Client: My target is a surface-adhesin E family protein from Limnohabitans sp.: MNNPDGLFFIDTKSVTEEDGIKKVWSALDYKKPQTTSNGKTYMSLQSQVQVNCKRKMARVLHMTYYSEAMLKGDTVYRQGMLHEWMEIDPSSPIYKIARKIC

The starting design is a nanobody, numbered sequentially along its chain: QVQLVESGGGLVQAGGSLRLSCAASGFTISSNQFWWYRQAPGKEREWVAAIILPLGFIWYADSVKGRFTISRDNAKNTVYLQMNSLKPEDTAVYYCNVIRPVGLDSTASYWGQGTQVTVSA

The predicted pose of the binder on its target:
């Protein structure tokens, strides 16, 4: 059973495809407040990912962490593109994304 | 305080298996990047596997791909490295590393003490 870290949302209307690669926006509302190393709180994140459905691989284009749920409040942390194609953990949200859009 | 404690190392014959554990405390693992590194005597520390949470992207070094598997158990706040088909060249101290957000464009890195893995011919 997959136990997500919170309420997970896939924006299926945001799905685009280019050169056999699908791209989608998603969001996560954490069940519990998360903390940075300096003690700031974040409660949600927004991400854009690419999925290669044939290879069953994915990568991060962008992740943004917000202080409040539902992508509200201050931006706490940003992660830019991770260029490497990575495998998909079947017990994690990225697997659900792949199943939904592939 | 952030703490990572590795366990599960030991002596094993070539072809054998070990499972390493990285128990985290002082934070939940659900929102961080976790890396396994290893360092053999006289060599530079090298990465072997990573899991990028919360979405669950996984990456392996070519030298261990197909033999090692990174995983996690959120309930136990622990990240694992399952090492199969071990070879003498896998002999090293294995370290768990976590990368945590600090501010908008910054992170902090935390290391465990390491656990010795020795693979005999």
């Amino acid at each position: 059973m997959n136990n997500p870290d919170g309420l997970f949302f896939i924006d299926t209307k945001s799905v685009t495809e280019e050169d056999g690669i699908k791209k989608v926006w998603s969001a996560l509302d954490y069940k519990k407040p998360q903390t940075t190393s300096n003690g700031k709180t974040y409660m949600s994140l927004q991400s854009q990912v690419q999925v290669n459905c044939k290879r069953k691989m994915a990568r991060v284009l962008h992740m943004t962490y917000y202080s409040e749920a539902m992508l509200k409040g201050d931006t706490v942390y940003r992660q830019g593109m991770l260029h490497e194609w990575m495998e998909i953990d079947p017990s994690s949200p990225i697997y659900k994304i792949a199943r939904k859009i592939c | 305080q952030v703490q990572l404690v590795e366990s599960g190392g030991g002596l094993v014959q070539a072809g054998g298996s070990l499972r390493l554990s990285c128990a985290a405390s002082g934070f939940t693992i659900s929102s961080n990047q976790f890396w396994w590194y290893r360092q053999a005597p006289g060599k530079e520390r090298e990465w072997v596997a990573a899991i990028i949470l919360p979405l669950g992207f996984i990456w392996y070094a070519d030298s261990v791909k197909g033999r090692f598997t990174i995983s996690r158990d959120n309930a136990k706040n622990t990240v694992y490295l399952q090492m199969n088909s071990l070879k003498p060249e896998d002999t090293a101290v294995y370290y768990c590393n976590v990368i945590r957000p600090v501010g908008l464009d910054s992170t902090a890195s935390y290391w465990g003490q390491g656990t010795q893995v020795t693979v005999s011919a």

How does it sit?

Consultant: Its CDR2 covers a hydrophobic patch. Ile52 meets target Leu82, Pro54 target Leu28 and Leu45, Leu55 target Phe8, Phe57 target Val49, Val60 and Ile94, and Trp59 target Met86. In CDR1, Gln33 hydrogen-bonds to target Gln79. In CDR3, Arg100 rests against target Ser37, Pro101 and Thr107 touch target Tyr77, and Leu104 lies along target Thr75, Val76 and Arg78, pairing backbones with that arginine. All structures and outcomes here are computed, not measured.

Client: What do S30E and G103M do?

Consultant: Computed binding is essentially unchanged, so the start remains the working design. Binder Ser30 has no steady partner, while Glu30 reaches target Asp5, where like charges may cancel the benefit of packing. Binder Met103, like the glycine, only grazes the target.

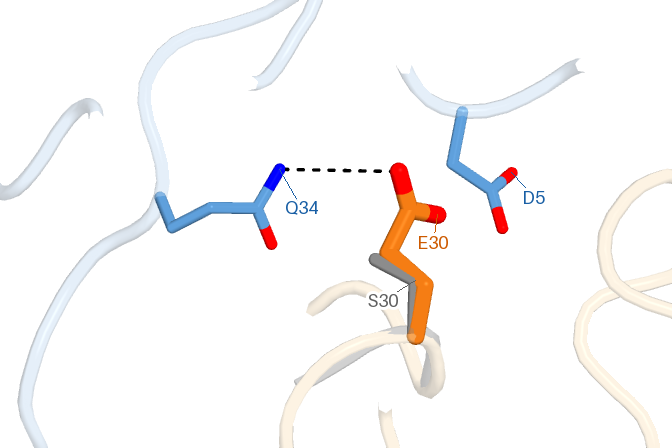
S30E near Asp5 and Gln34, with the old side chain gray, the new one orange and these target residues blue. Only one of the repeated predictions is pictured each time, with dashes for its possible hydrogen bonds; a bond that most other predictions lack is treated as absent in the text.

Client: And W59N with G103L?

Consultant: That variant is far inferior by the score and has no reliable pose. A small polar asparagine probably cannot replace the binder's tryptophan ring against target Met86, though G103L may contribute.

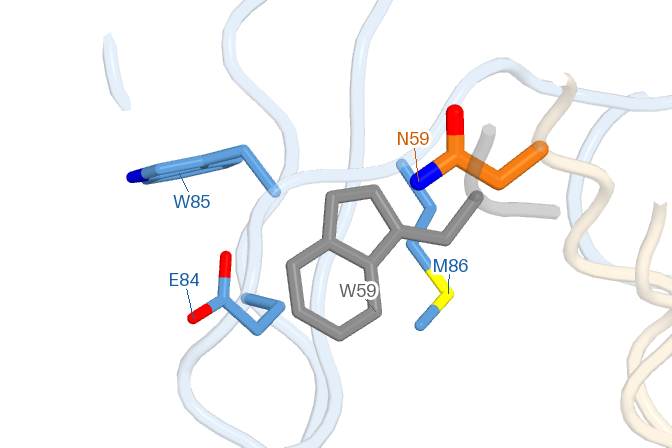
W59N beside target Glu84, Trp85 and Met86.

Client: How about S30N and L55V?

Consultant: The modelled interaction gets weaker. Binder Asn30 gains a hydrogen bond to the backbone of target Thr35, and Val55 keeps target Phe8 while adding Leu28 and Pro93. These gains leave the decline unexplained.

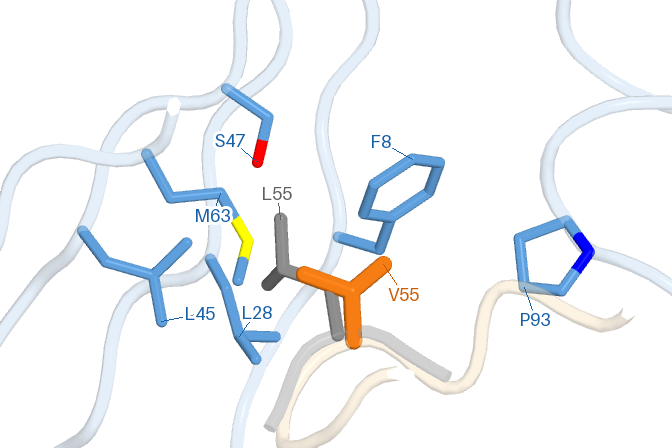
L55V near target Phe8, Leu28 and Pro93, with the old binder laid onto the new pose.

Client: What about P101N and L104Y in CDR3?

Consultant: Computed binding goes down sharply, with no dependable placement. Losing the rigid proline against target Tyr77, or enlarging the leucine beside target Arg78, might upset the loop's fit along that strand.

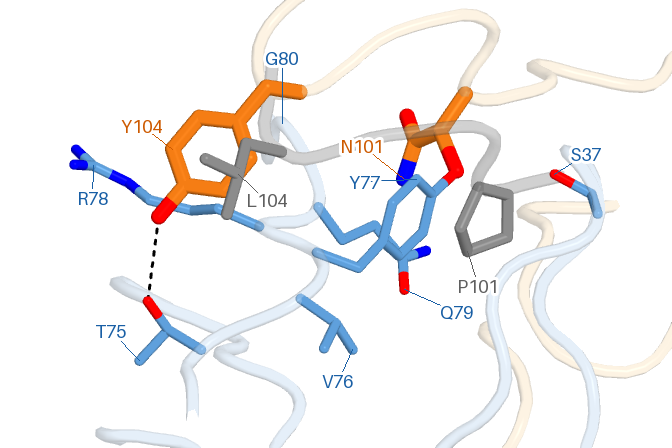
P101N and L104Y with target Ser37 and Thr75 through Gly80.

Client: Suppose S30N comes with S31D?

Consultant: This variant is superior by the score and becomes the working design. Binder Asn30 again bonds to the backbone of target Thr35. Where Ser31 only brushes target Tyr65, Asp31 packs against target Thr36 and Ser37 and bonds to the latter's backbone. Short polar side chains seem to suit these exposed backbone groups, though neither mutation is tested alone.

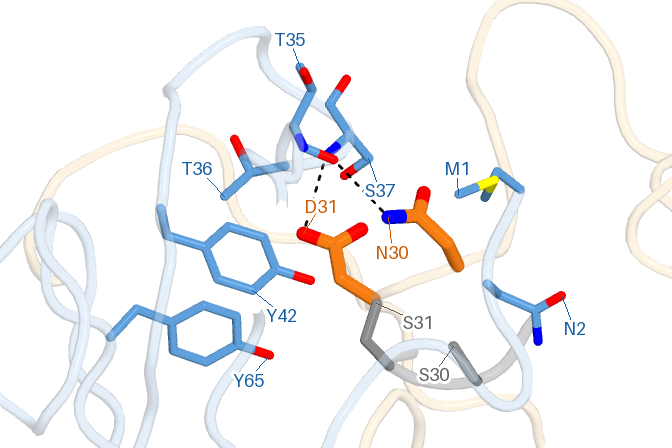
S31D and S30N beside target Thr35, Thr36, Ser37 and Tyr65.

Client: From there, what do F57W and T107S give?

Consultant: A much weaker binder is expected. Trp57 keeps most of the phenylalanine's hydrophobic partners, trading target Phe8 for Ser47, and Ser107 hydrogen-bonds to target Tyr77 instead of packing there. Binder Gln33 loses target Gln79 and Leu82, and binder Arg100 its packing against target Ser37, suggesting a wider shift.

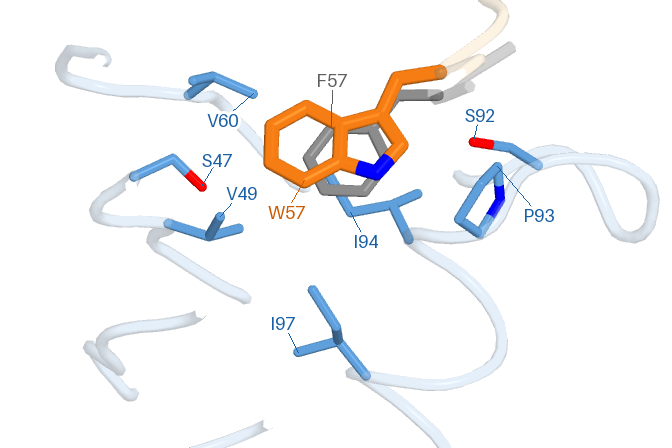
F57W among target Ser47, Val49, Val60 and Ile94.

Client: What happens with F27L, D31R, L55Y and L104I?

Consultant: The set is computed to be highly unfavorable, and no clear pose emerges. Arginine may be too long for Asp31's place at target Ser37, and tyrosine too large for Leu55's among target Phe8, Leu45 and Met63.

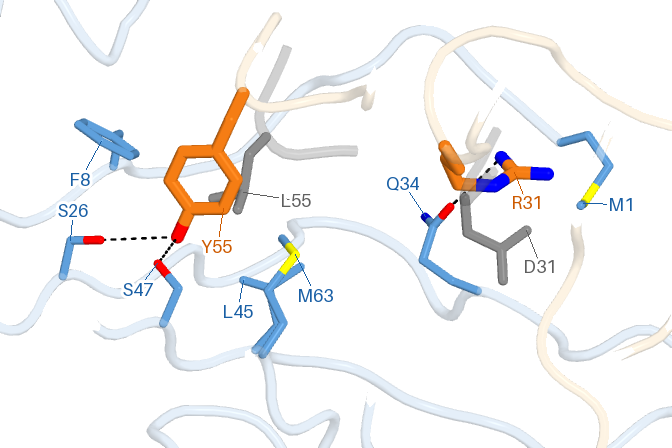
L55Y and D31R with target Phe8, Gln34, Leu45 and Met63.

Client: And N32P, L55G, I58V and R100L?

Consultant: The modelled interaction gets far weaker, leaving the placement uncertain. Proline cannot reproduce binder Asn32's side-chain hydrogen bond to target Ser37, and glycine removes binder Leu55's hydrophobic packing. Either loss could matter.

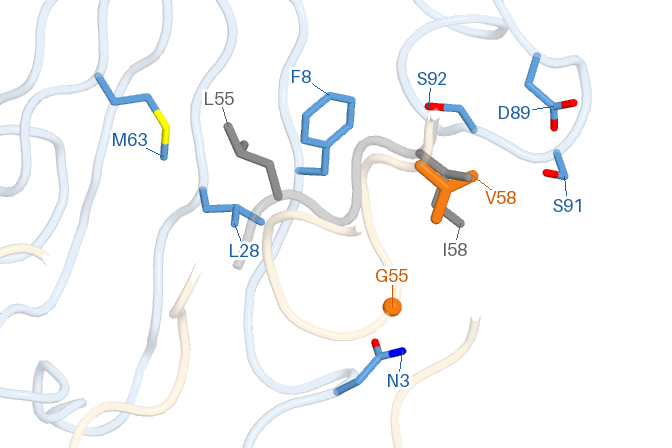
L55G and I58V near target Phe8, Met63 and Ser92, with the variant laid onto the earlier design's pose.

Client: How do T28I, N30I, I52F and L104I fare?

Consultant: Computed binding goes down. Binder Ile30 touches target Asp5 but gives up the bond to target Thr35. Ile104 retains the backbone pairing with target Arg78 yet loses target Thr75 and Val76, perhaps because it branches closer to the backbone. Phe52 still meets target Leu82, while binder Ile28 finds no steady partner.

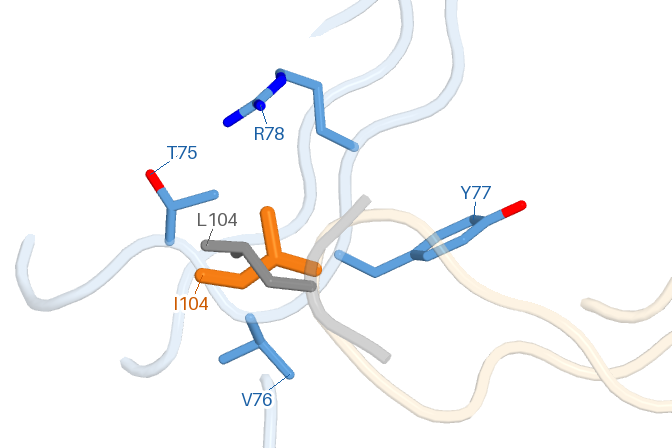
L104I along target Thr75 through Arg78.

Client: What of D31N, N32K, Q33Y and F57I?

Consultant: They are far inferior by the score, without a trustworthy pose. The CDR1 mutations replace side chains that bond to target Ser37 and Gln79, and isoleucine may underfill Phe57's hydrophobic site. Their effects cannot be separated.

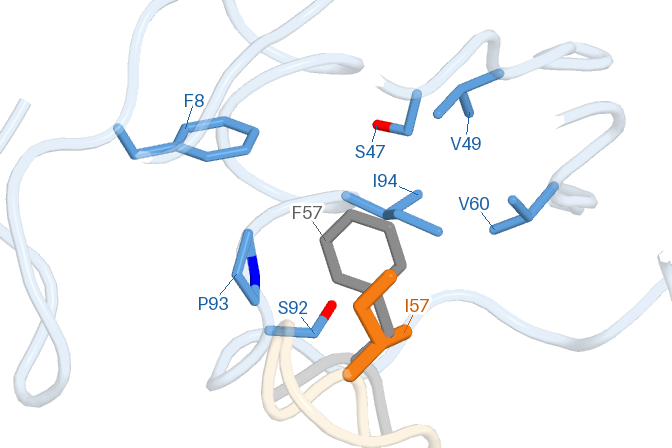
F57I among target Phe8, Val49, Val60 and Ile94.

Client: And Q33L with W59Y?

Consultant: This is expected to be a much weaker binder, and its placement is unresolved. Leucine cannot hydrogen-bond to target Gln79. In the working design, Trp59 spans target Ala58, His83, Met86, Glu87 and Ile94, a surface that tyrosine may be too small to cover.

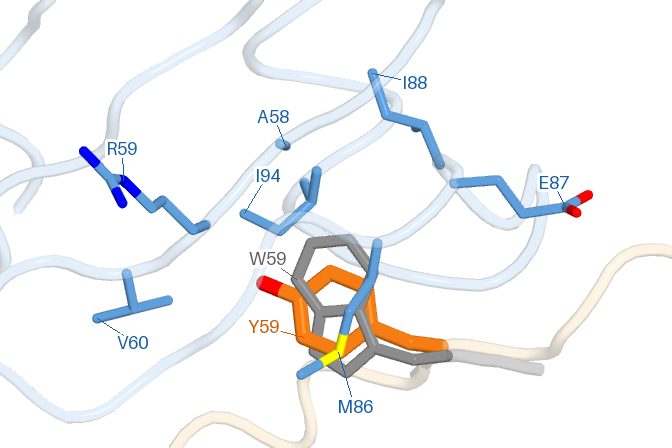
W59Y near target Ala58, Met86, Glu87 and Ile94.

Client: What about D31T, L55V, F57W and R100V?

Consultant: The modelled interaction gets stronger, making this the working design. Binder Thr31 keeps the aspartate's hold on target Thr36 and the Ser37 backbone, adding packing against target Tyr42 and Tyr65. The backbones of binder Thr28, Asn30 and Thr31 now bond to target Ser37, which Val100, unlike the arginine, scarcely reaches. Trp57 retains all the phenylalanine's partners, while Val55 keeps target Phe8 and exchanges Leu45 and Met63 for Pro93. Binder Gln33 loses its bond to target Gln79.

L55V and F57W each appear in an earlier, inferior variant, so context seems to matter. The smaller valine might make room for tryptophan, but no variant isolates that pairing.

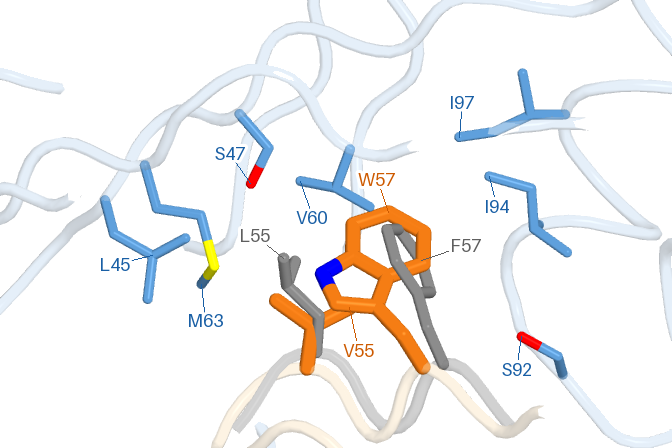
F57W and L55V amid target Leu45, Val60, Met63 and Ile94.

Client: On that design, what do G56L and P101Q do?

Consultant: Computed binding goes down steeply. Binder Leu56 packs against target Pro93, which the glycine only skims, but neighboring Val55 loses target Phe8 and Pro93. Gln101 keeps target Asn38 and Tyr77, drops Ser37, and bonds to target Thr36 and the Val76 backbone. The new bonds apparently cannot make up for disturbed packing or lost rigidity.

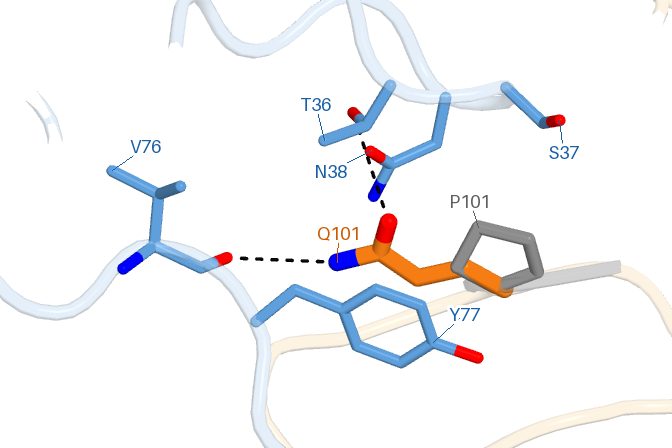
P101Q beside target Thr36, Asn38, Val76 and Tyr77.

Client: And P101T with V102I?

Consultant: The pair is computed to be strongly unfavorable. Binder Thr101 adds hydrogen bonds to target Ser37 and Tyr77, while Ile102, like the valine, hardly contacts target Asn38. However, binder Thr28, Asn30 and Thr31 lose their backbone bonds to target Ser37, suggesting that the new threonine competes with CDR1 for it.

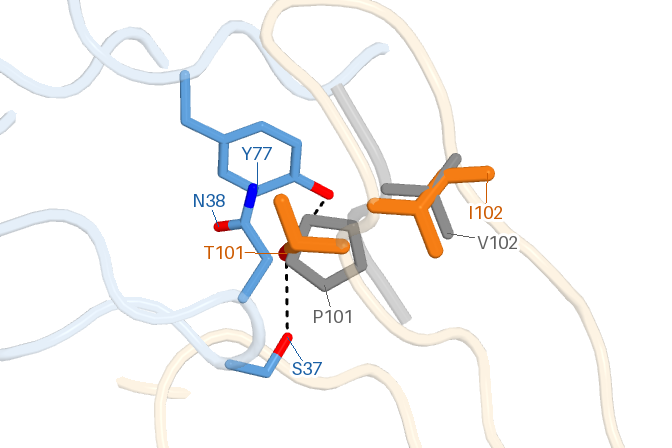
P101T and V102I near target Ser37, Asn38 and Tyr77.

Client: How about I29L, W59L, G103F and L104E?

Consultant: That variant is far inferior by the score, with no credible pose. Binder Ile29 and Gly103 are marginal contacts, so likelier causes are the lost Trp59 ring and a charge replacing Leu104's packing, even with target Arg78 nearby.

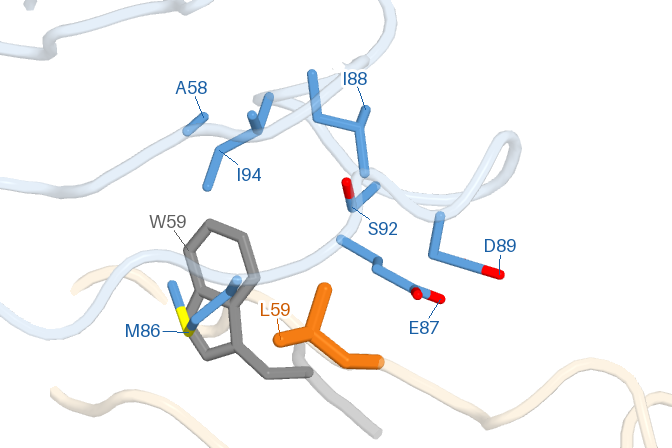
W59L beside target Ala58, Met86, Glu87 and Ile94.

Client: What comes of W35M, V55N, G56T and P101N?

Consultant: The modelled interaction gets much weaker, and the binder has no settled position. Its Trp35 normally covers target His83 and Met86, and its Val55 target Phe8 and Pro93. Shrinking the former and making the latter polar could erode packing, while losing Pro101 may loosen CDR3.

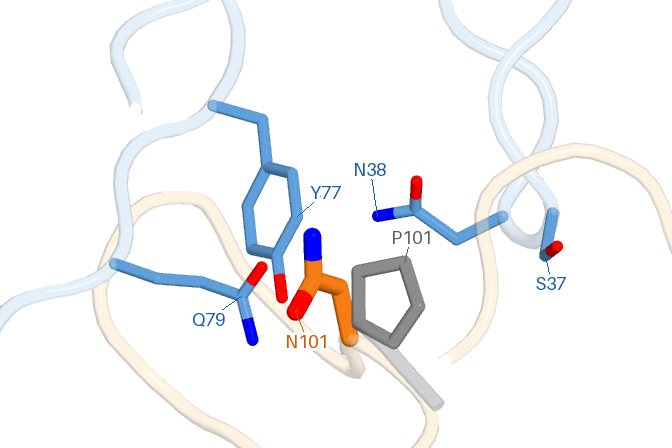
P101N near target Ser37, Asn38 and Tyr77, with the variant laid onto the earlier design's pose.

Client: And T31I with L53R?

Consultant: Computed binding goes down a long way, with no convincing pose. Isoleucine lacks the hydroxyl that binder Thr31 offers the backbone of target Ser37. Arginine brings length and charge where Leu53 lightly touches target Met63 and Tyr65. Either could be responsible.

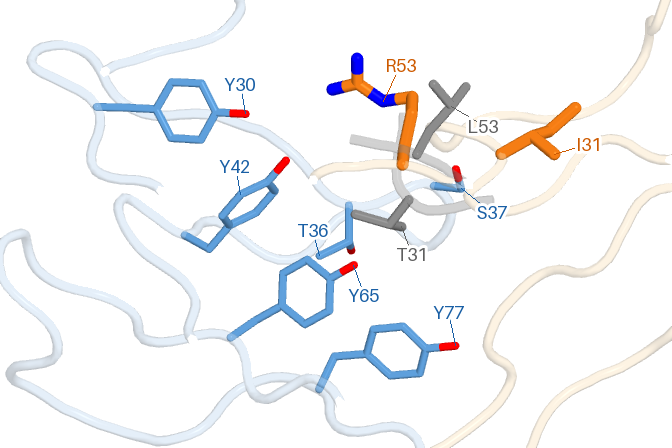
T31I and L53R near target Ser37, Tyr42 and Tyr65, with the variant laid onto the earlier design's pose.

Client: What do N32S, W59L, D105L and S106R give?

Consultant: A far weaker binder is expected, again of uncertain placement. Besides shortening binder Asn32 and removing the Trp59 ring, the mutations eliminate binder Asp105's salt bridge to target Arg78 and put a potentially repelling arginine nearby.

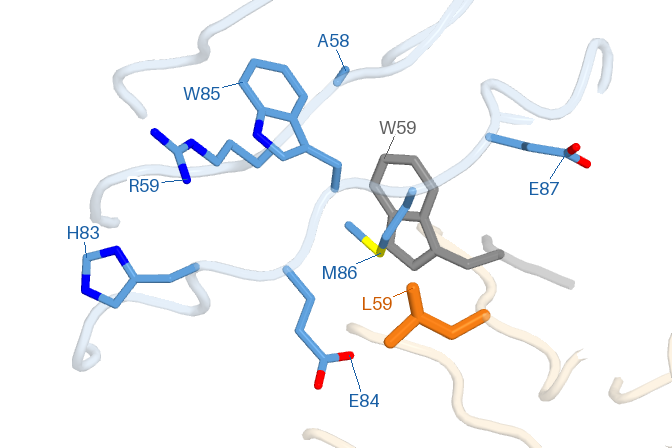
W59L with target Ala58, His83, Met86 and Glu87.

Client: Which design is best overall?

Consultant: The one carrying S30N, S31T, L55V, F57W and R100V, which is far superior to the start by the score and has a confidently predicted interface: QVQLVESGGGLVQAGGSLRLSCAASGFTINTNQFWWYRQAPGKEREWVAAIILPVGWIWYADSVKGRFTISRDNAKNTVYLQMNSLKPEDTAVYYCNVIVPVGLDSTASYWGQGTQVTVSA

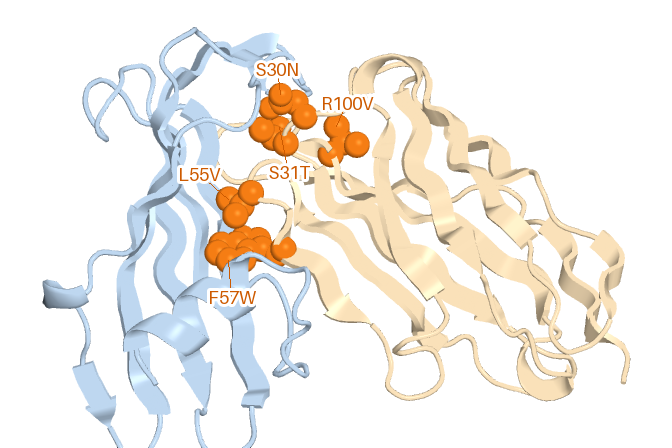
The final complex, with the target pale blue, the binder pale orange and side chains that differ from the start as orange spheres.

Client: What does this target want from a binder?

Consultant: The predictions favor small polar CDR1 side chains around target Thr35 to Ser37, namely Asn30, Thr31 and Asn32, supported by backbone hydrogen bonds. In CDR2 they favor hydrophobic coverage: a modest aliphatic residue at 55 against target Phe8, an aromatic at 57 against target Val49, Val60 and Ile94, and Trp59 across target Met86. In CDR3 they favor Pro101 against target Tyr77, with Leu104 and acidic Asp105 at target Arg78.

They argue against replacing binder Asn32, Trp59, Pro101 or Leu104, putting glycine or a polar or bulky residue at 55, and adding hydrogen bonds at the expense of CDR1's hold on target Ser37. Since every variant combines mutations, each of these preferences is an inference.